# Side chains at the interface of an antibody Fv and a PilZ domain

The starting design is an antibody Fv that sits against strands, loops and a helical stretch of a PilZ domain-containing protein, mainly through its heavy chain. Every structure and binding effect described here is computed by prediction rather than measured.

Target sequence: MGGGLPPKRRRMPYGMGQVRTGSDECDLTFTVDLIGVRRDATRGLQAGDVLEVDLVAGAGASTAVCRTTDGATVGALAAFRGLVSLLGCLGQGVRFEALIEDVGATRCTVTVTRAEA

Starting design: VH: QVQLQQSGPRLVRPSQTLSLTCAISGDSVSKLLSWWSWIRQSPSRGLEWLGRTDWIGSWHNDYAVSVKSRITVNPDTSRNQFTLQLNSVTPEDTALYYCARDWFGDSSSSGATTDYWGQGTLVTVSS VL: QSALTQPASVSGSPGQSITISCTGTSSDVDYYSYVNWYQQHPDKAPKVLLYEDSKRASGVSSRFSGSKSGNTASLTISGLQAEDQADYHCSSYDSSGEQVFGGGTKLTVL

In silico complex, binder last:
């Protein structure tokens, strides 16, 4: 565990950009700040809420986003170590969820973990 | 490399709709991790953000509270452009209008960088 | 009034250093809100100089530097040159998530 490291704004386990591998290539856990946070989507969210992680495509690229259960996109998972592994696992149909550690109008910190089947 | 080319009328009468178009070359309006924004500039108000559109798996629009009741920003992927419509204009909407790209692909937590700007269109609202 | 306060004008001689301030309320410029700086020559669109308080955009001279302390961001231009004569704007995001700009500073190189 990350002894002595202050988590950004606080959290649960975490390692910044750190990918943890278990016995399965898709047993990934990391804590990151979302980027491109949509301020309308953060209204009413609080730490402890859980978001869905979905694979999305844009012009010539793919990334992952975090969405509320109502389908609103909160922000993107991008620009961190481990993104390629996450996208690969999402492309294989592995499900992930994102636990909100901290949220404001323009920021949202999440811990992403493999979801239970 | 990325260029934003604006077009649209420069004279608009009060109570009508101001409409501007921003054509994008060297990039895509559906580029992930980017916002496509309209910003205006006047001597009395300086630079003023109006609103934006973006694509990260779904289209989203966000508008400044000062114009929210009158503004629409629309992407057009087939023409690789985005538009501004500002309804019910008054002479106080006279300004130099810019389209811009906001990039947040390597931001750590807050906001974006407005790294490409169109050439500007001076729009006069007058009878 | 602008949401971010900048001096209306500043001047310097070639070779000198000058500093332009950008001060906001705690909701506009704080420890967690990045400030960007833009240069605008007459009749031209703004051009990004600095982002994330102090990072230089591609192609921007190392004569341009930035810092932030409390609610005030600063742009410093060292080795002032005639081509630095322009308007300078700071920008950030307020607590509601809207982009805000300072009123701008006209730099005159004498």

Binder residues are marked HC (heavy chain) or LC (light chain) and numbered sequentially along each chain. Unmarked residues belong to the target.

In CDR-H1, HC Leu32 lies against the target around Ala57 to Thr63. CDR-H2 gathers around target Arg38, while HC Asp62 and LC Glu98 form salt bridges with Arg39. From CDR-H3, HC Phe104 covers Ile35 and Gly36.

## CDR-H2 and CDR-H3 along the target's Ile35 to Arg38 loop

Would the HC Ile56Asp mutant outcompete the starting design for the target?

No, it is predicted to lose by a wide margin. The isoleucine rests against target Arg38, Thr73 and Gly75, whereas the mutant cannot be placed reliably. Burying a carboxylate probably costs too much here, even with an arginine nearby. The starting design remains the running best.

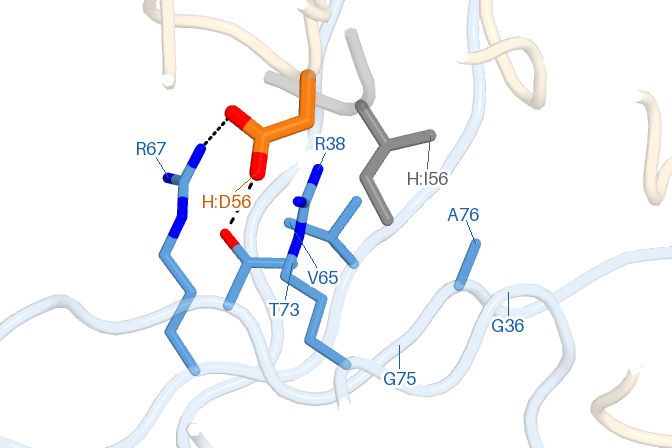
HC Ile56Asp near target Arg38, Val65, Thr73 and Gly75, with the old side chain gray, the new one orange and target residues blue. Only one of the repeated predictions is pictured each time, with dashes for its possible hydrogen bonds; the text follows the consensus of the predictions, so the two can differ.

Is HC Asp54Val worth making?

Probably not; binding is predicted to fall sharply. The aspartate forms a salt bridge with target Arg38, which uncharged valine cannot supply. That is the likely cause, although the mutant has no trustworthy pose to inspect.

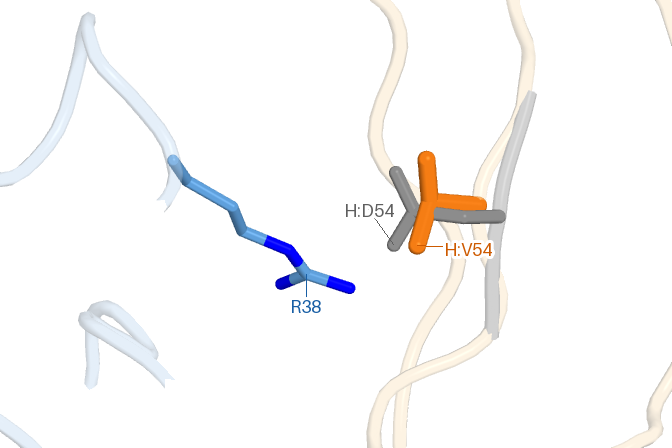
HC Asp54Val beside target Arg38, with the mutant laid onto the earlier design's pose.

Briefly, what does HC Asp106Gly do to binding?

It improves predicted binding, and this mutant becomes the running best. The CDR-H3 aspartate has no lasting target contact, the glycine only grazes Ile35, and HC Leu33 loses its contact with Ala78. These contacts do not explain the gain, though shedding a charge or freeing the loop's backbone might.

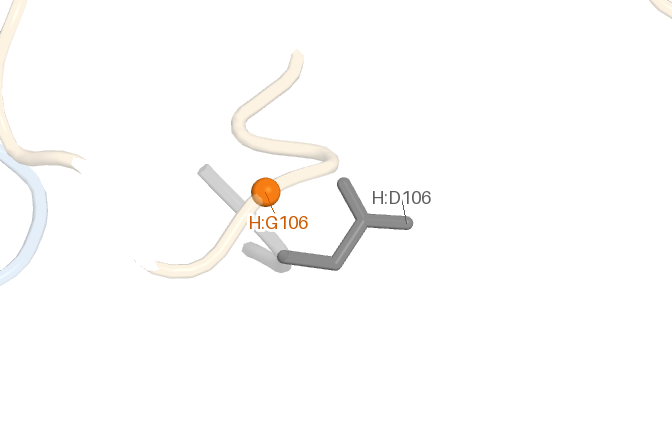
HC Asp106Gly, with the old binder laid onto the new pose and no target residue close enough to draw.

Does HC Ile56Leu reduce affinity for the target?

No, predicted affinity increases, and the replacement joins the running best. Both side chains reach target Val65, Thr73 and Gly75, but leucine trades Arg38 for Ala76. The two are alike in size and hydrophobicity, so branching farther from the backbone may simply fit this patch better.

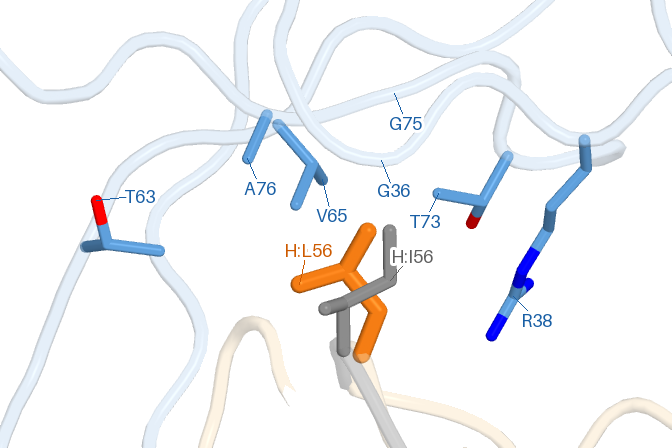
HC Ile56Leu among target Arg38, Val65, Thr73, Gly75 and Ala76.

## CDR-H1 and CDR-L3

Would HC Ser30Tyr tighten or loosen the grip on the target?

Neither, by prediction, so serine stays. It brushes target Gly58 and Ala59, while tyrosine settles against Gly58. A ring resting there may bury too little surface to matter.

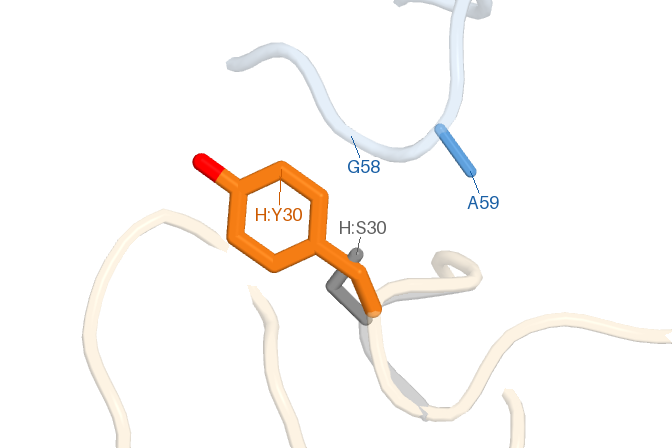
HC Ser30Tyr beside target Gly58 and Ala59.

Would the LC Tyr93Ser mutant outcompete the running best?

Plausibly not; they are predicted to be evenly matched, and tyrosine is kept. Its ring leans on target Thr106, whereas the small serine finds no steady partner. That contact apparently contributes little.

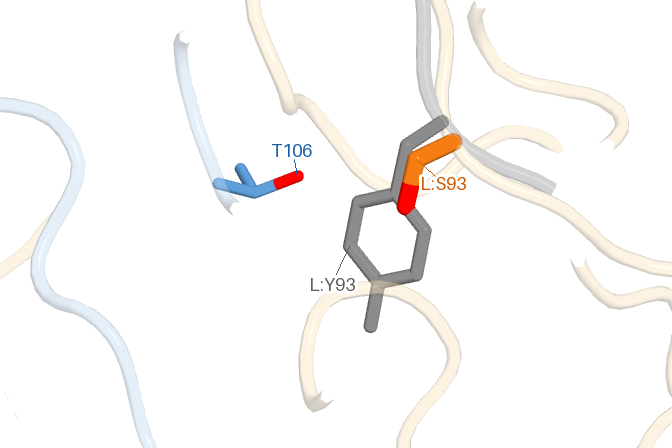
LC Tyr93Ser beside target Thr106.

## CDR-H2 and the surrounding loops

Is the pair HC Leu56Ser/LC Asp30Leu worth making?

Probably not; a steep fall in binding is predicted. The serine hydrogen-bonds to target Arg38 and, through its backbone, to Arg67, but the leucine's packing disappears, as does the backbone hydrogen bond from HC Ser58 to Arg38. In CDR-L1, LC position 30 loses its faint contact with Thr106 and Arg107. New contacts from HC Ser30 to Ala59 and HC Trp35 to Val37 do not compensate. Lost nonpolar packing is the likeliest cause, but neither replacement is tested alone.

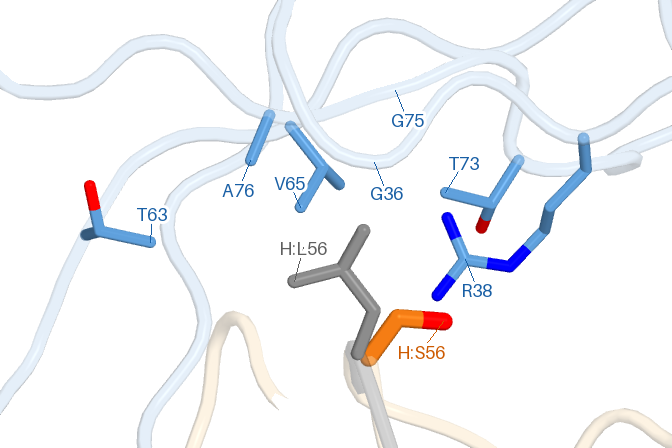
HC Leu56Ser among target Arg38, Val65, Thr73, Gly75 and Ala76.

In short, how does HC His60Tyr/HC Ser109Thr affect binding?

It severely impairs predicted binding. The histidine lies against target Arg38 and Asp40 and hydrogen-bonds to the latter. Tyrosine keeps Arg38 but bonds to Thr73 instead, while either residue at HC position 109 touches Asp33. The pose shifts, parting HC Trp35 from Gly36 and HC Leu56 from Gly75, and breaking the HC Ser58 backbone bond to Arg38. This pair alone cannot show which replacement is responsible.

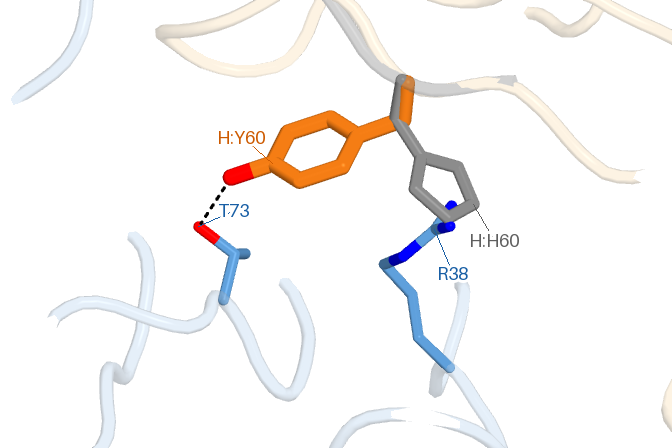
HC His60Tyr near target Arg38 and Thr73, with the old binder laid onto the new pose.

Does HC His60Tyr alone reduce affinity?

Yes, predicted affinity drops sharply, so this replacement is enough to account for the previous result. The hydrogen bond again moves from target Asp40 to Thr73, and the same neighboring contacts break. Both mutants gain a salt bridge from HC Asp62 to Arg38 and a backbone bond from HC Ser30 to Ala59, to no avail. Tyrosine is probably too long for the space histidine fills.

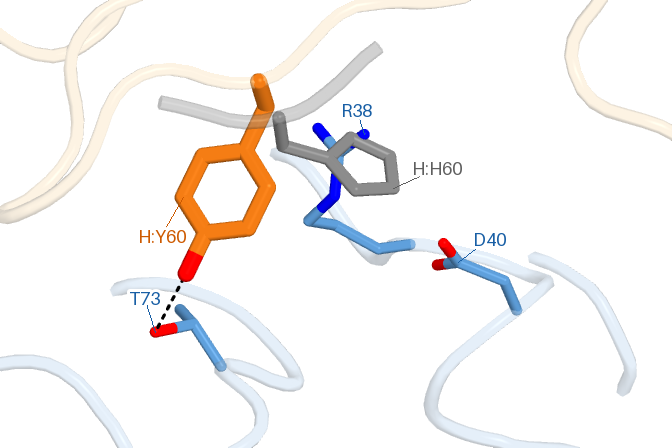
HC His60Tyr near target Arg38, Asp40 and Thr73.

Would HC Leu56Thr/HC Phe104Tyr tighten or loosen the grip?

Loosen it greatly, as modelled. Threonine makes a backbone hydrogen bond to target Arg67 but gives up leucine's packing, and HC Ser58 again loses its backbone bond to Arg38. Tyrosine covers Ile35 and Gly36 just as phenylalanine does. Suspicion therefore falls on the shorter, more polar threonine, though its effect is not isolated.

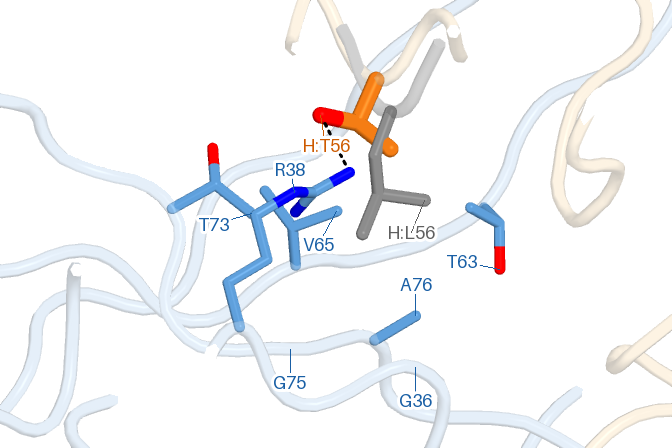
HC Leu56Thr among target Arg38, Val65, Thr73, Gly75 and Ala76.

Would the HC Gly57Leu/HC Ser109Asp mutant outcompete the running best?

No, it is expected to lose heavily. Leucine presses on target Val56 and Arg67, which glycine only skims, and HC position 109 leaves Asp33 for glancing contact with Leu34 and Ile35. Meanwhile HC Leu32 loses Ala57 and Ser62, and HC Trp55 loses its hydrogen bond to the Ala57 backbone. Added bulk may displace these neighbors, or the new aspartate may be repelled by Asp33.

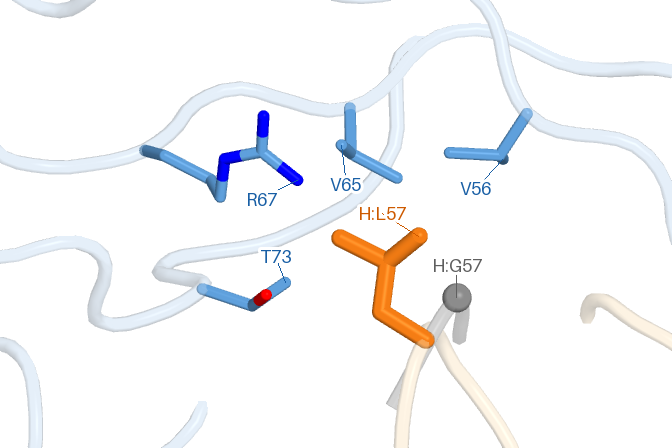
HC Gly57Leu near target Val56, Val65, Arg67 and Thr73.

Is HC Phe104Asn worth making?

Not for binding; little change is expected, and it is not carried forward. Asparagine keeps target Gly36 but lets go of Ile35, and HC Asp62 comes close to the like-charged Asp40. An aromatic ring seems dispensable here.

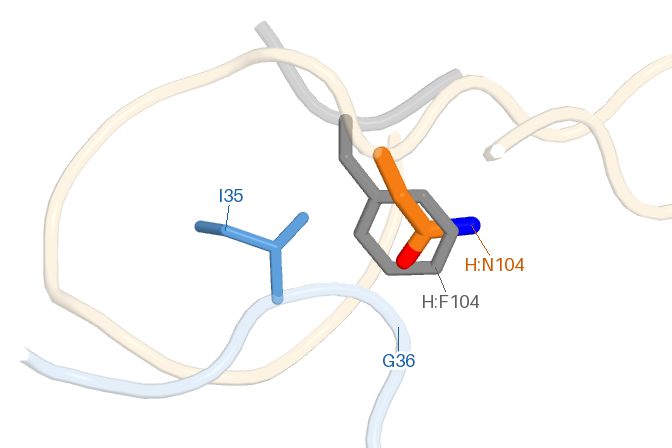
HC Phe104Asn beside target Ile35 and Gly36.

Briefly, what does HC Arg52Leu mean for binding?

Essentially no effect is predicted, so arginine stays. It makes only marginal contact with target Val37, and leucine makes none that persists. Although the pose shifts, there seems to be little to lose at this CDR-H2 position.

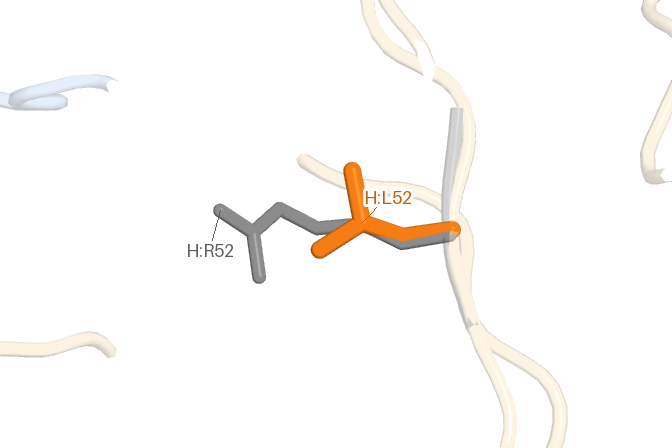
HC Arg52Leu, with the old binder laid onto the new pose and no target residue close enough to draw.

Does HC Leu56Glu/LC Ser33Asn reduce affinity?

Yes, predicted affinity falls steeply, and no dependable pose emerges. In the running best, the leucine fills the patch around target Val65, while the CDR-L1 serine hardly reaches Thr106. A charge on that patch is the probable cause, as with HC Ile56Asp, though the LC replacement may contribute.

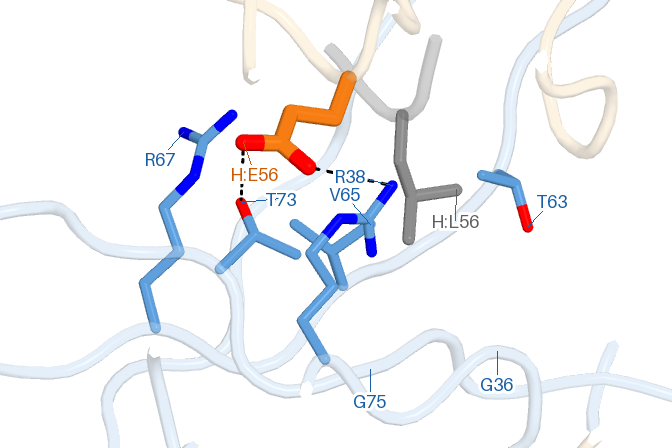
HC Leu56Glu near target Arg38, Val65, Arg67, Thr73 and Gly75.

## Along CDR-H3

Would HC Phe104Leu/HC Gly105Ser tighten or loosen the grip?

Tighten it, by prediction, and both replacements enter the running best. Leucine keeps the contacts with target Ile35 and Gly36. Serine just reaches Ala79, where glycine has no steady contact, and HC Ser58 gains a hydrogen bond to Thr73. A snugger side chain or a less flexible loop could be responsible, and neither replacement can be credited alone.

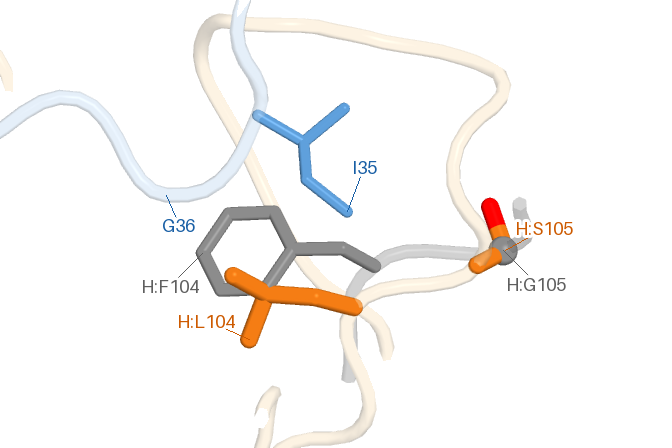
HC Phe104Leu/HC Gly105Ser beside target Ile35 and Gly36.

Would the HC Ser110Gln mutant outcompete the running best?

Plausibly not; their computed binding is about equal, so serine remains. It sits against target Thr106, while the longer glutamine makes no stable contact. As with LC Tyr93Ser, giving up a contact with Thr106 appears to cost little.

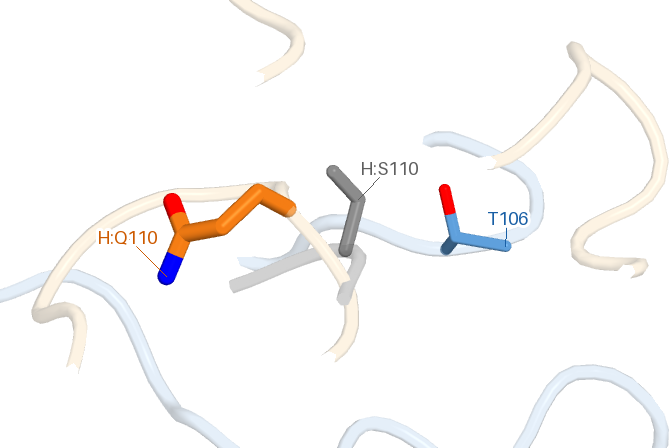
HC Ser110Gln beside target Thr106.

## The whole interface

The best design overall carries HC Ile56Leu/HC Phe104Leu/HC Gly105Ser/HC Asp106Gly. It is predicted to bind far better than the starting design, with a confidently modelled interface.

Final design: VH: QVQLQQSGPRLVRPSQTLSLTCAISGDSVSKLLSWWSWIRQSPSRGLEWLGRTDWLGSWHNDYAVSVKSRITVNPDTSRNQFTLQLNSVTPEDTALYYCARDWLSGSSSSGATTDYWGQGTLVTVSS VL: QSALTQPASVSGSPGQSITISCTGTSSDVDYYSYVNWYQQHPDKAPKVLLYEDSKRASGVSSRFSGSKSGNTASLTISGLQAEDQADYHCSSYDSSGEQVFGGGTKLTVL

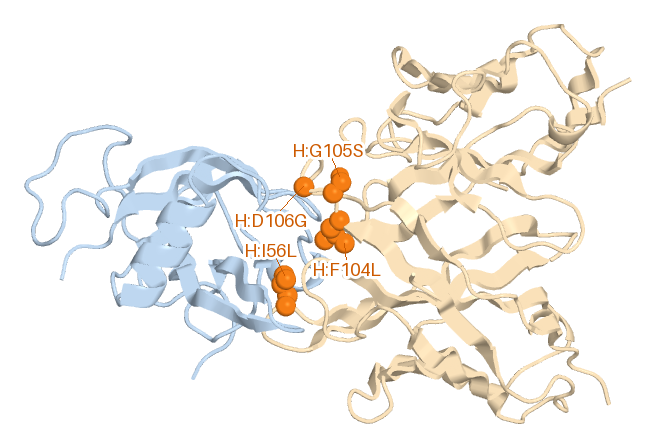
The final complex, with the target pale blue, the binder pale orange and side chains that differ from the start shown as orange spheres.

What does this target want from a binder?

The predictions favor acidic and hydrogen-bonding partners for the target's charged stretch: HC Asp54 and HC Ser58 for Arg38, HC Asp62 and LC Glu98 for Arg39, and HC His60 for Asp40. Beside these, they favor a nonpolar side chain at HC position 56, with leucine the best of those tried. The best design also keeps HC Leu32 and HC Trp55 against target Ala57, with glycine at HC position 57. In CDR-H3, the preference is for glycine over aspartate at HC position 106, and for HC Leu104 together with HC Ser105.

The predictions argue against losing the HC Asp54 salt bridge, enlarging HC His60 to tyrosine or putting an acid at HC position 56. Paired replacements also cast doubt on small polar residues at that position and on bulk at HC position 57. The single replacements near target Gly58 and Thr106 leave predicted binding about where it is.